# A nanobody against a bacterial cupin

A tyrosine stands out from one strand of the target, a cupin from Gammaproteobacteria, and all three binding loops (CDRs) of the starting nanobody meet around it. Nothing here is measured in a lab: the structures are predictions, and each effect is judged by how a model rates the interface.

Target: MNTITIPAITSDVTGLSVFKEVEYSVEDYNGLMISERQGALNFRYRISEPGYFSTWHVAGDPTLIIIRSGTLRMTLRNGEYRDFSSGDLFIAQDKLDNNEVFDQQKNGHTAELIGDQLLQAVHIKLSKSV

Starting nanobody: QVQLVESGGGLVQAGGSLTLSCVASGRTLRHNRKGWFRQAPGKEREFVAAILRRAKVANYADSVKGRFTISRDDAKNTVYLQMNSLKPEETAVYYCAAENPRRSRLRPEDFAYWGQGTQVTVSS

Predicted structure:
Amino acid sequence: MNTITIPAITSDVTGLSVFKEVEYSVEDYNGLMISERQGALNFRYRISEPGYFSTWHVAGDPTLIIIRSGTLRMTLRNGEYRDFSSGDLFIAQDKLDNNEVFDQQKNGHTAELIGDQLLQAVHIKLSKSV
Amino acid sequence: QVQLVESGGGLVQAGGSLTLSCVASGRTLRHNRKGWFRQAPGKEREFVAAILRRAKVANYADSVKGRFTISRDDAKNTVYLQMNSLKPEETAVYYCAAENPRRSRLRPEDFAYWGQGTQVTVSS
């Protein structure tokens, strides 16, 4: 079976943000190995300067993030992290359940720009969670 | 060139306290998670504690939770391990270590940089 895997940050059943792998099946279409179409709502271009740090938060709406330059570190409450650099992409879709208030000791992830290069990225809002 | 230099080891009675320090050379490791492992005679090296710089997440082996505290001073590029209520079985060489970043799951194989070690001896 031919698949593409995409890293994602998702809320687990207890409300903790975790990393997972999302798989997309691909098929050969005239020499392209390509997935089914994925719904998108809008996108924005992003620049962050060295020293950028976003403390504990959730993504809320599912967002595909494509790193064009720089290295972005995404860290979970348990200390697990991944660094995403030029050419990498991931989906941030951790969120609170309805009626939950953000818990400063439990919820979310951090984001940190590592090193002295400018971060350049594209943020694409997806139509649904994956 | 990357160096980690430990200090603060020594002899202490059971129930006592020690503070270990680890100074990292240069700015090469400023973003790397740093921590401590220990190796008792005849045993394999085991994880003790580690801390991330900006997220400030500290992780501890279950056997030391509540008794050990890891901290860092970024201005001095130094990581500290405060060890309280020490037990004789914690006699070991304590090593400062730093991760080689990219994808880290707090596993020993993720630690690529090591100091020479400092001896801690806890007498009964």

Numbering is sequential along each chain, not by an antibody scheme. The tyrosine is target Y81. Substitutions are always in the nanobody, and each mutant is built from and compared with the running best.

## The loops around target Y81

What does R33I/R102L/R103N do to CDR1 and CDR3?

Prediction: The modelled interface deteriorates sharply, and no reliable pose remains. In the starting design, R33 hydrogen-bonds to the target G79 backbone and lies against target Y81, R102 pairs backbones with target D83, and R103 rests on target R82 despite their like charges. Isoleucine cannot supply R33's side-chain hydrogen bond, but any of the substitutions could be responsible.

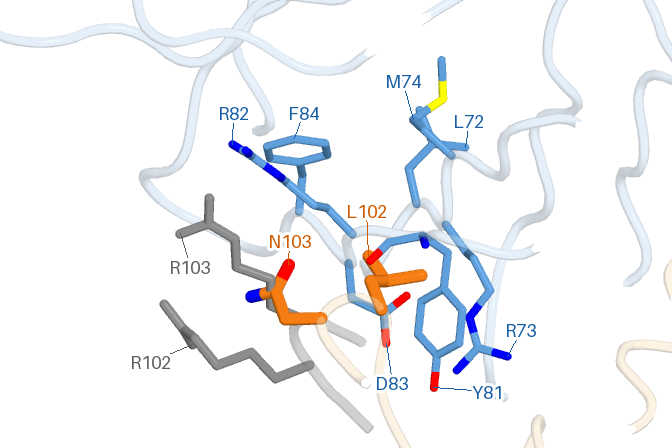
R102L/R103N overlaid on the earlier pose near target Y81, R82 and D83, with old side chains gray, new ones orange and target residues blue. Here and below, any dashes link polar atoms that lie close in one sampled model; the text follows the consensus of the predictions, so the two can differ.

How does N32S in CDR1 fare?

Prediction: It is superior by the score and becomes the running best. Neither asparagine nor serine touches the target steadily, and binder E99 loses its hydrogen bond to target Y81. The contacts do not explain the gain; serine may suit the loop's shape better.

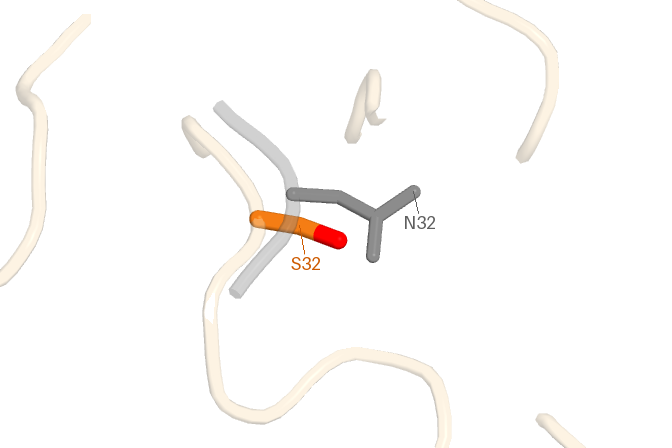
N32S, with no target residue close enough to draw.

What follows from K56G/P101V, in CDR2 and CDR3?

Prediction: The pair is predicted to boost binding and is carried forward. Position 56 has no steady contact before or after. V101 keeps proline's backbone hydrogen bond to target Y81, and binder E99 regains its own bond to that tyrosine. Both substitutions allow more backbone freedom, which may help the loops settle.

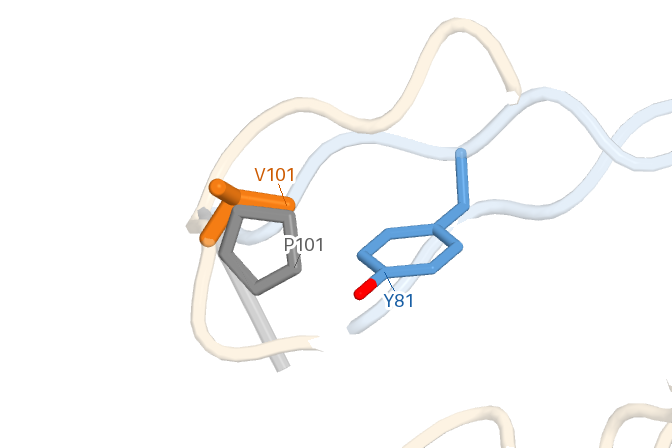
P101V beside target Y81.

## CDR1, CDR2 and their neighbours

What happens with R30L/R33G in CDR1?

Prediction: This is a far poorer predicted binder, with no dependable pose. Leucine cannot replace R30's salt bridge to target D116, and glycine has no side chain to reach target G79 or cover Y81. Either loss could account for the result.

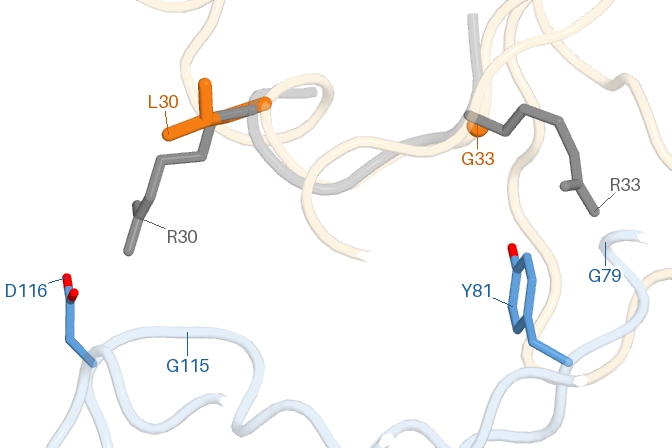
R30L/R33G with target G79, Y81, G115 and D116.

And R53S/R54G/N59D, all in CDR2?

Prediction: The mutant is far inferior by the score and cannot be placed with confidence. R53 has no steady contact to lose, but R54 hydrogen-bonds to the target G51 backbone and lies against target F53 and E112, all beyond glycine's reach. N59 bonds to the target N78 backbone; if it acts as the donor, aspartate cannot stand in.

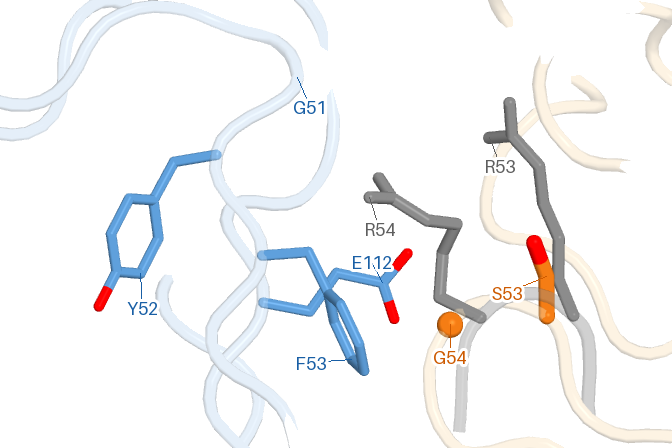
R53S/R54G near target G51, F53 and E112.

Where does R53N/A55P/S104I lead?

Prediction: The modelled interface deteriorates badly, leaving the pose uncertain. In the running best, R53 makes no steady contact, A55 fits against target T75 and T110, and S104 pairs backbones with target Y81 while touching its side chain. Proline may distort CDR2, or branched isoleucine may crowd the pairing in CDR3.

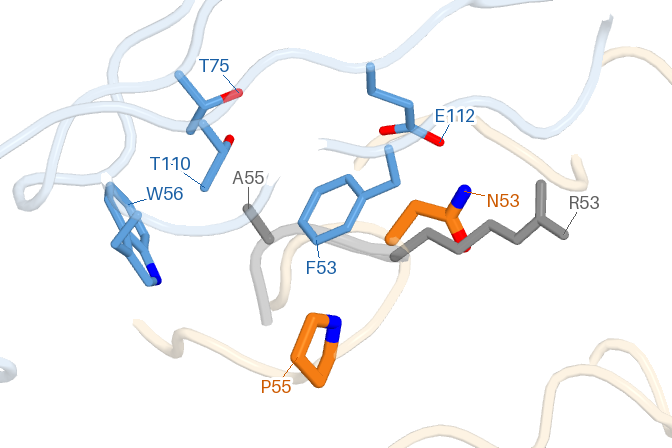
A55P/R53N overlaid on the earlier pose near target T75 and T110.

What comes of L29F/S32N/V101P, which restores two starting residues?

Prediction: It is predicted to diminish binding greatly. Positions 29 and 32 still make no steady contact, while P101 only grazes target R73, Y81 and D83, without valine's backbone hydrogen bond. Binder R103 loses a salt bridge to target E21 and binder L106 leaves target G79, though binder R105 gains a salt bridge to target E80. CDR3 appears to shift. The result fits the earlier gains from S32 and V101, but F29 could also contribute.

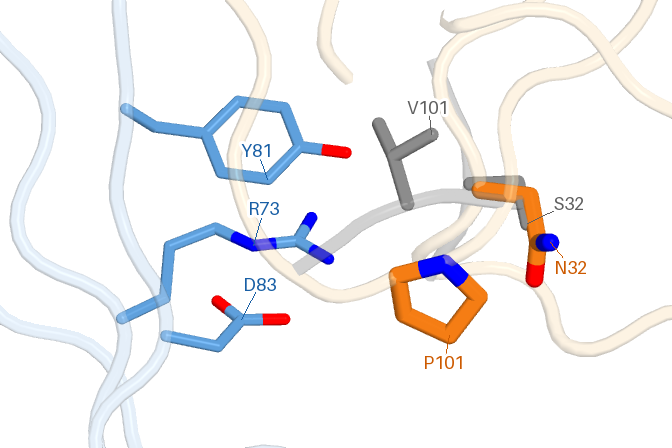
V101P/S32N with target R73, Y81 and D83.

What is the effect of K34L/V57I, in CDR1 and CDR2?

Prediction: The score is about level, so the running best stays. Position 34 has no steady contact with either residue. I57 keeps valine's contacts with target W56 and G79 and adds R77, while binder A55 slips off target T110. The gain and loss may offset each other.

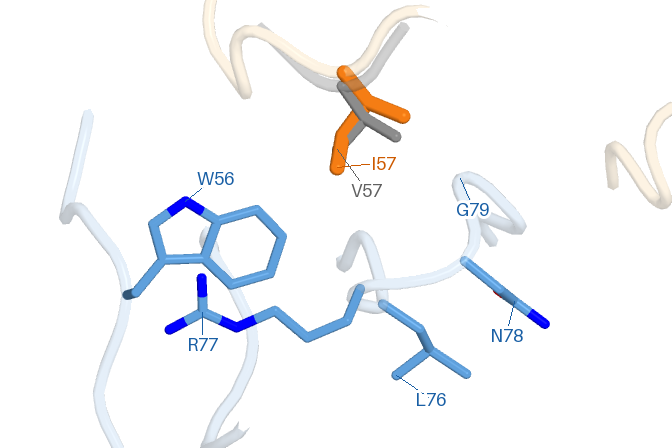
V57I near target W56, R77 and G79.

## Charged and polar contacts

How does R30H/L52D/R102H, with a substitution in each loop, turn out?

Prediction: It is a much poorer predicted binder, lacking a trustworthy pose. In the running best, R30 and R102 form salt bridges with target D116 and D88, which the shorter, mostly neutral histidine is ill suited to keep. Aspartate also puts a charge where L52 offers target Y81 a nonpolar surface. These possible costs cannot be separated.

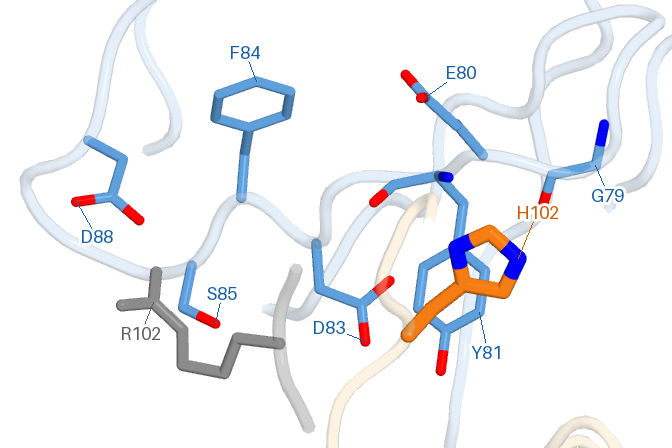
R102H overlaid on the earlier pose near target D83, S85 and D88.

What does E99L in CDR3 do alone?

Prediction: It is predicted to diminish binding severely, and no convincing pose emerges. Leucine cannot make glutamate's hydrogen bond to target Y81. Yet the N32S mutant improved without that bond, so glutamate probably does more, perhaps steadying the nanobody's arginine-rich loops with its negative charge.

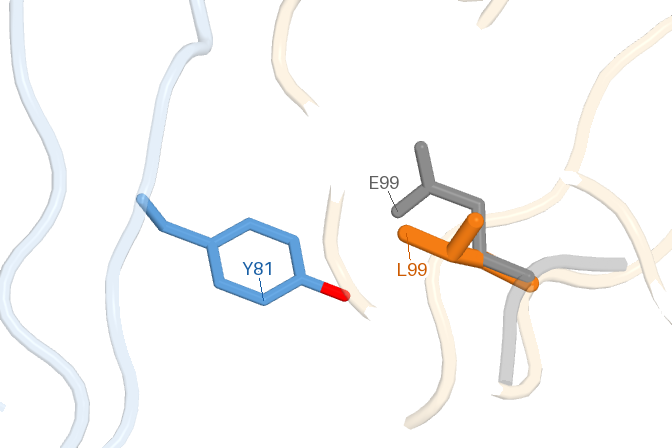
E99L overlaid on the earlier pose beside target Y81.

What about R33Q/R54K/A55S, in CDR1 and CDR2?

Prediction: Mild as the substitutions look, the modelled interface deteriorates drastically and the pose becomes unreliable. Glutamine and lysine lack arginine's flat, charged tip, which may be needed to combine a bond to the target backbone with contact on a ring: G79 and Y81 for binder R33, G51 and F53 for binder R54. Serine also adds a hydroxyl against target T75 and T110.

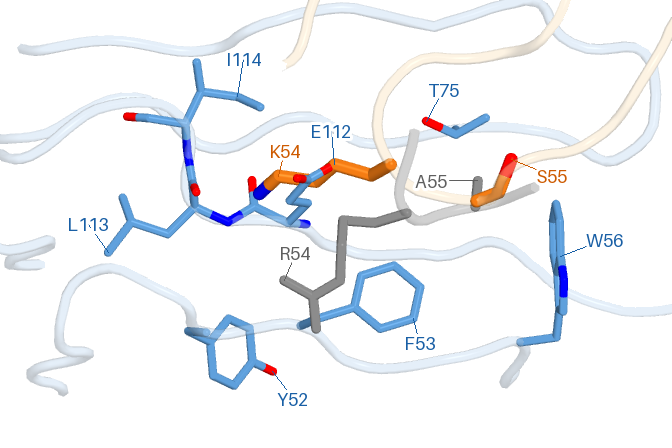
R54K/A55S overlaid on the earlier pose near target F53, T75 and E112.

## The patch at target W56, and CDR3

How does V57I fare by itself?

Prediction: The modelled interface is essentially unchanged, and the substitution is not kept. Isoleucine stays on target W56 and touches R77 in place of G79, while binder A55 again loses target T110. The extra carbon seems to fit without adding anything overall.

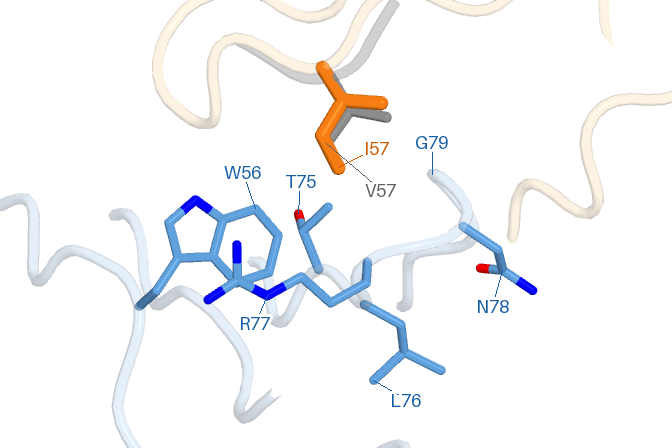
V57I with target W56, R77 and G79.

What happens with the combination V57I/P108E?

Prediction: This is a comparable predicted binder, and the running best stands. I57 touches target W56, R77 and G79, and binder A55 once more leaves target T110. Position 108 in CDR3 has no steady contact as proline or glutamate, so P108E appears neutral here.

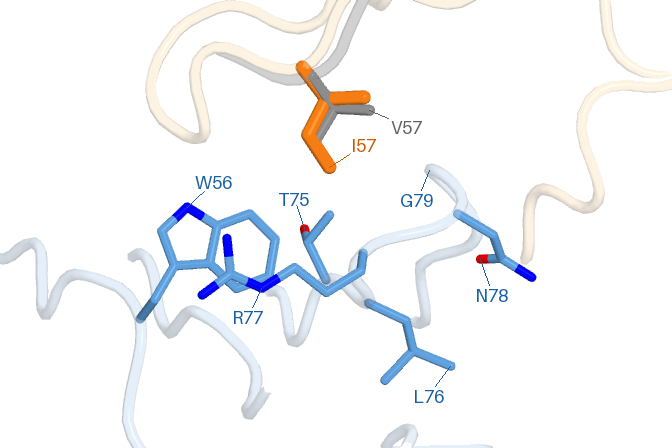
V57I among target W56, T75, R77 and G79.

What results from A55Y/V57S/R102Y?

Prediction: It is far inferior by the score, with no well-defined pose. Tyrosine may be too large for A55's place against target T75 and T110, and serine offers target W56 less nonpolar surface than valine does. Tyrosine at 102 could in principle pair backbones with target D83, but cannot form the salt bridge to target D88.

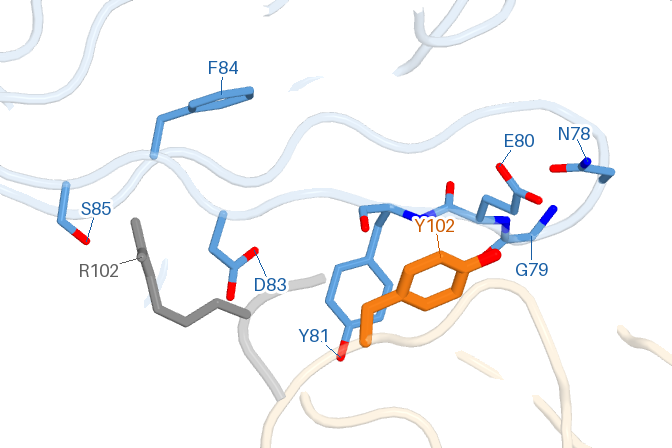
R102Y overlaid on the earlier pose near target D83, F84 and S85.

What does P108E/F111Y/A112G do in CDR3?

Prediction: The modelled interface improves, and this becomes the running best. None of these positions touches the target steadily, before or after. Elsewhere, binder E99 now also rests against target Y81, and binder L106 gains contact with target N78 and E80, suggesting that CDR3 seats more closely. P108E looked neutral alongside V57I, which points toward the other substitutions without isolating either.

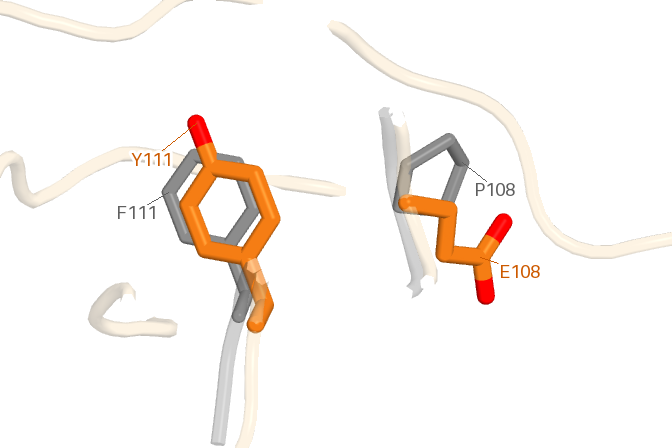
P108E/F111Y, with no target residue near enough to show.

## What this target wants

The overall best carries N32S/K56G/P101V/P108E/F111Y/A112G. It is a far better predicted binder than the start, with a confidently modelled interface.

Final nanobody: QVQLVESGGGLVQAGGSLTLSCVASGRTLRHSRKGWFRQAPGKEREFVAAILRRAGVANYADSVKGRFTISRDDAKNTVYLQMNSLKPEETAVYYCAAENVRRSRLREEDYGYWGQGTQVTVSS

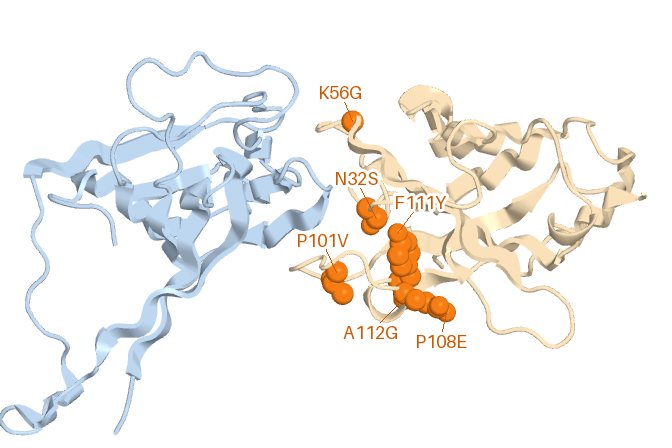
The final complex, with the target pale blue, the binder pale orange and side chains that differ from the start as orange spheres.

The predictions favor surrounding target Y81 with binder R33, nonpolar L52 and acidic E99, while binder V101, R102 and S104 hydrogen-bond through their backbones along that strand. They favor arginines at the acidic edges: binder R27 and R30 at target D116, R102 at target D88, and R103 at target E21. In CDR2, they favor R54 against target F53 and E112, N59 at the target N78 backbone, a small A55 on target T75, and valine or isoleucine at 57 against target W56.

The changes to avoid are leucine at binder position 99 and, less certainly, replacing binder R30, R33, R54, A55 or R102, which were only ever changed alongside other residues. The predicted gains come from positions with no steady contact or only a backbone bond, so the best prospects seem to lie in adjusting loop shape while keeping the contacting side chains.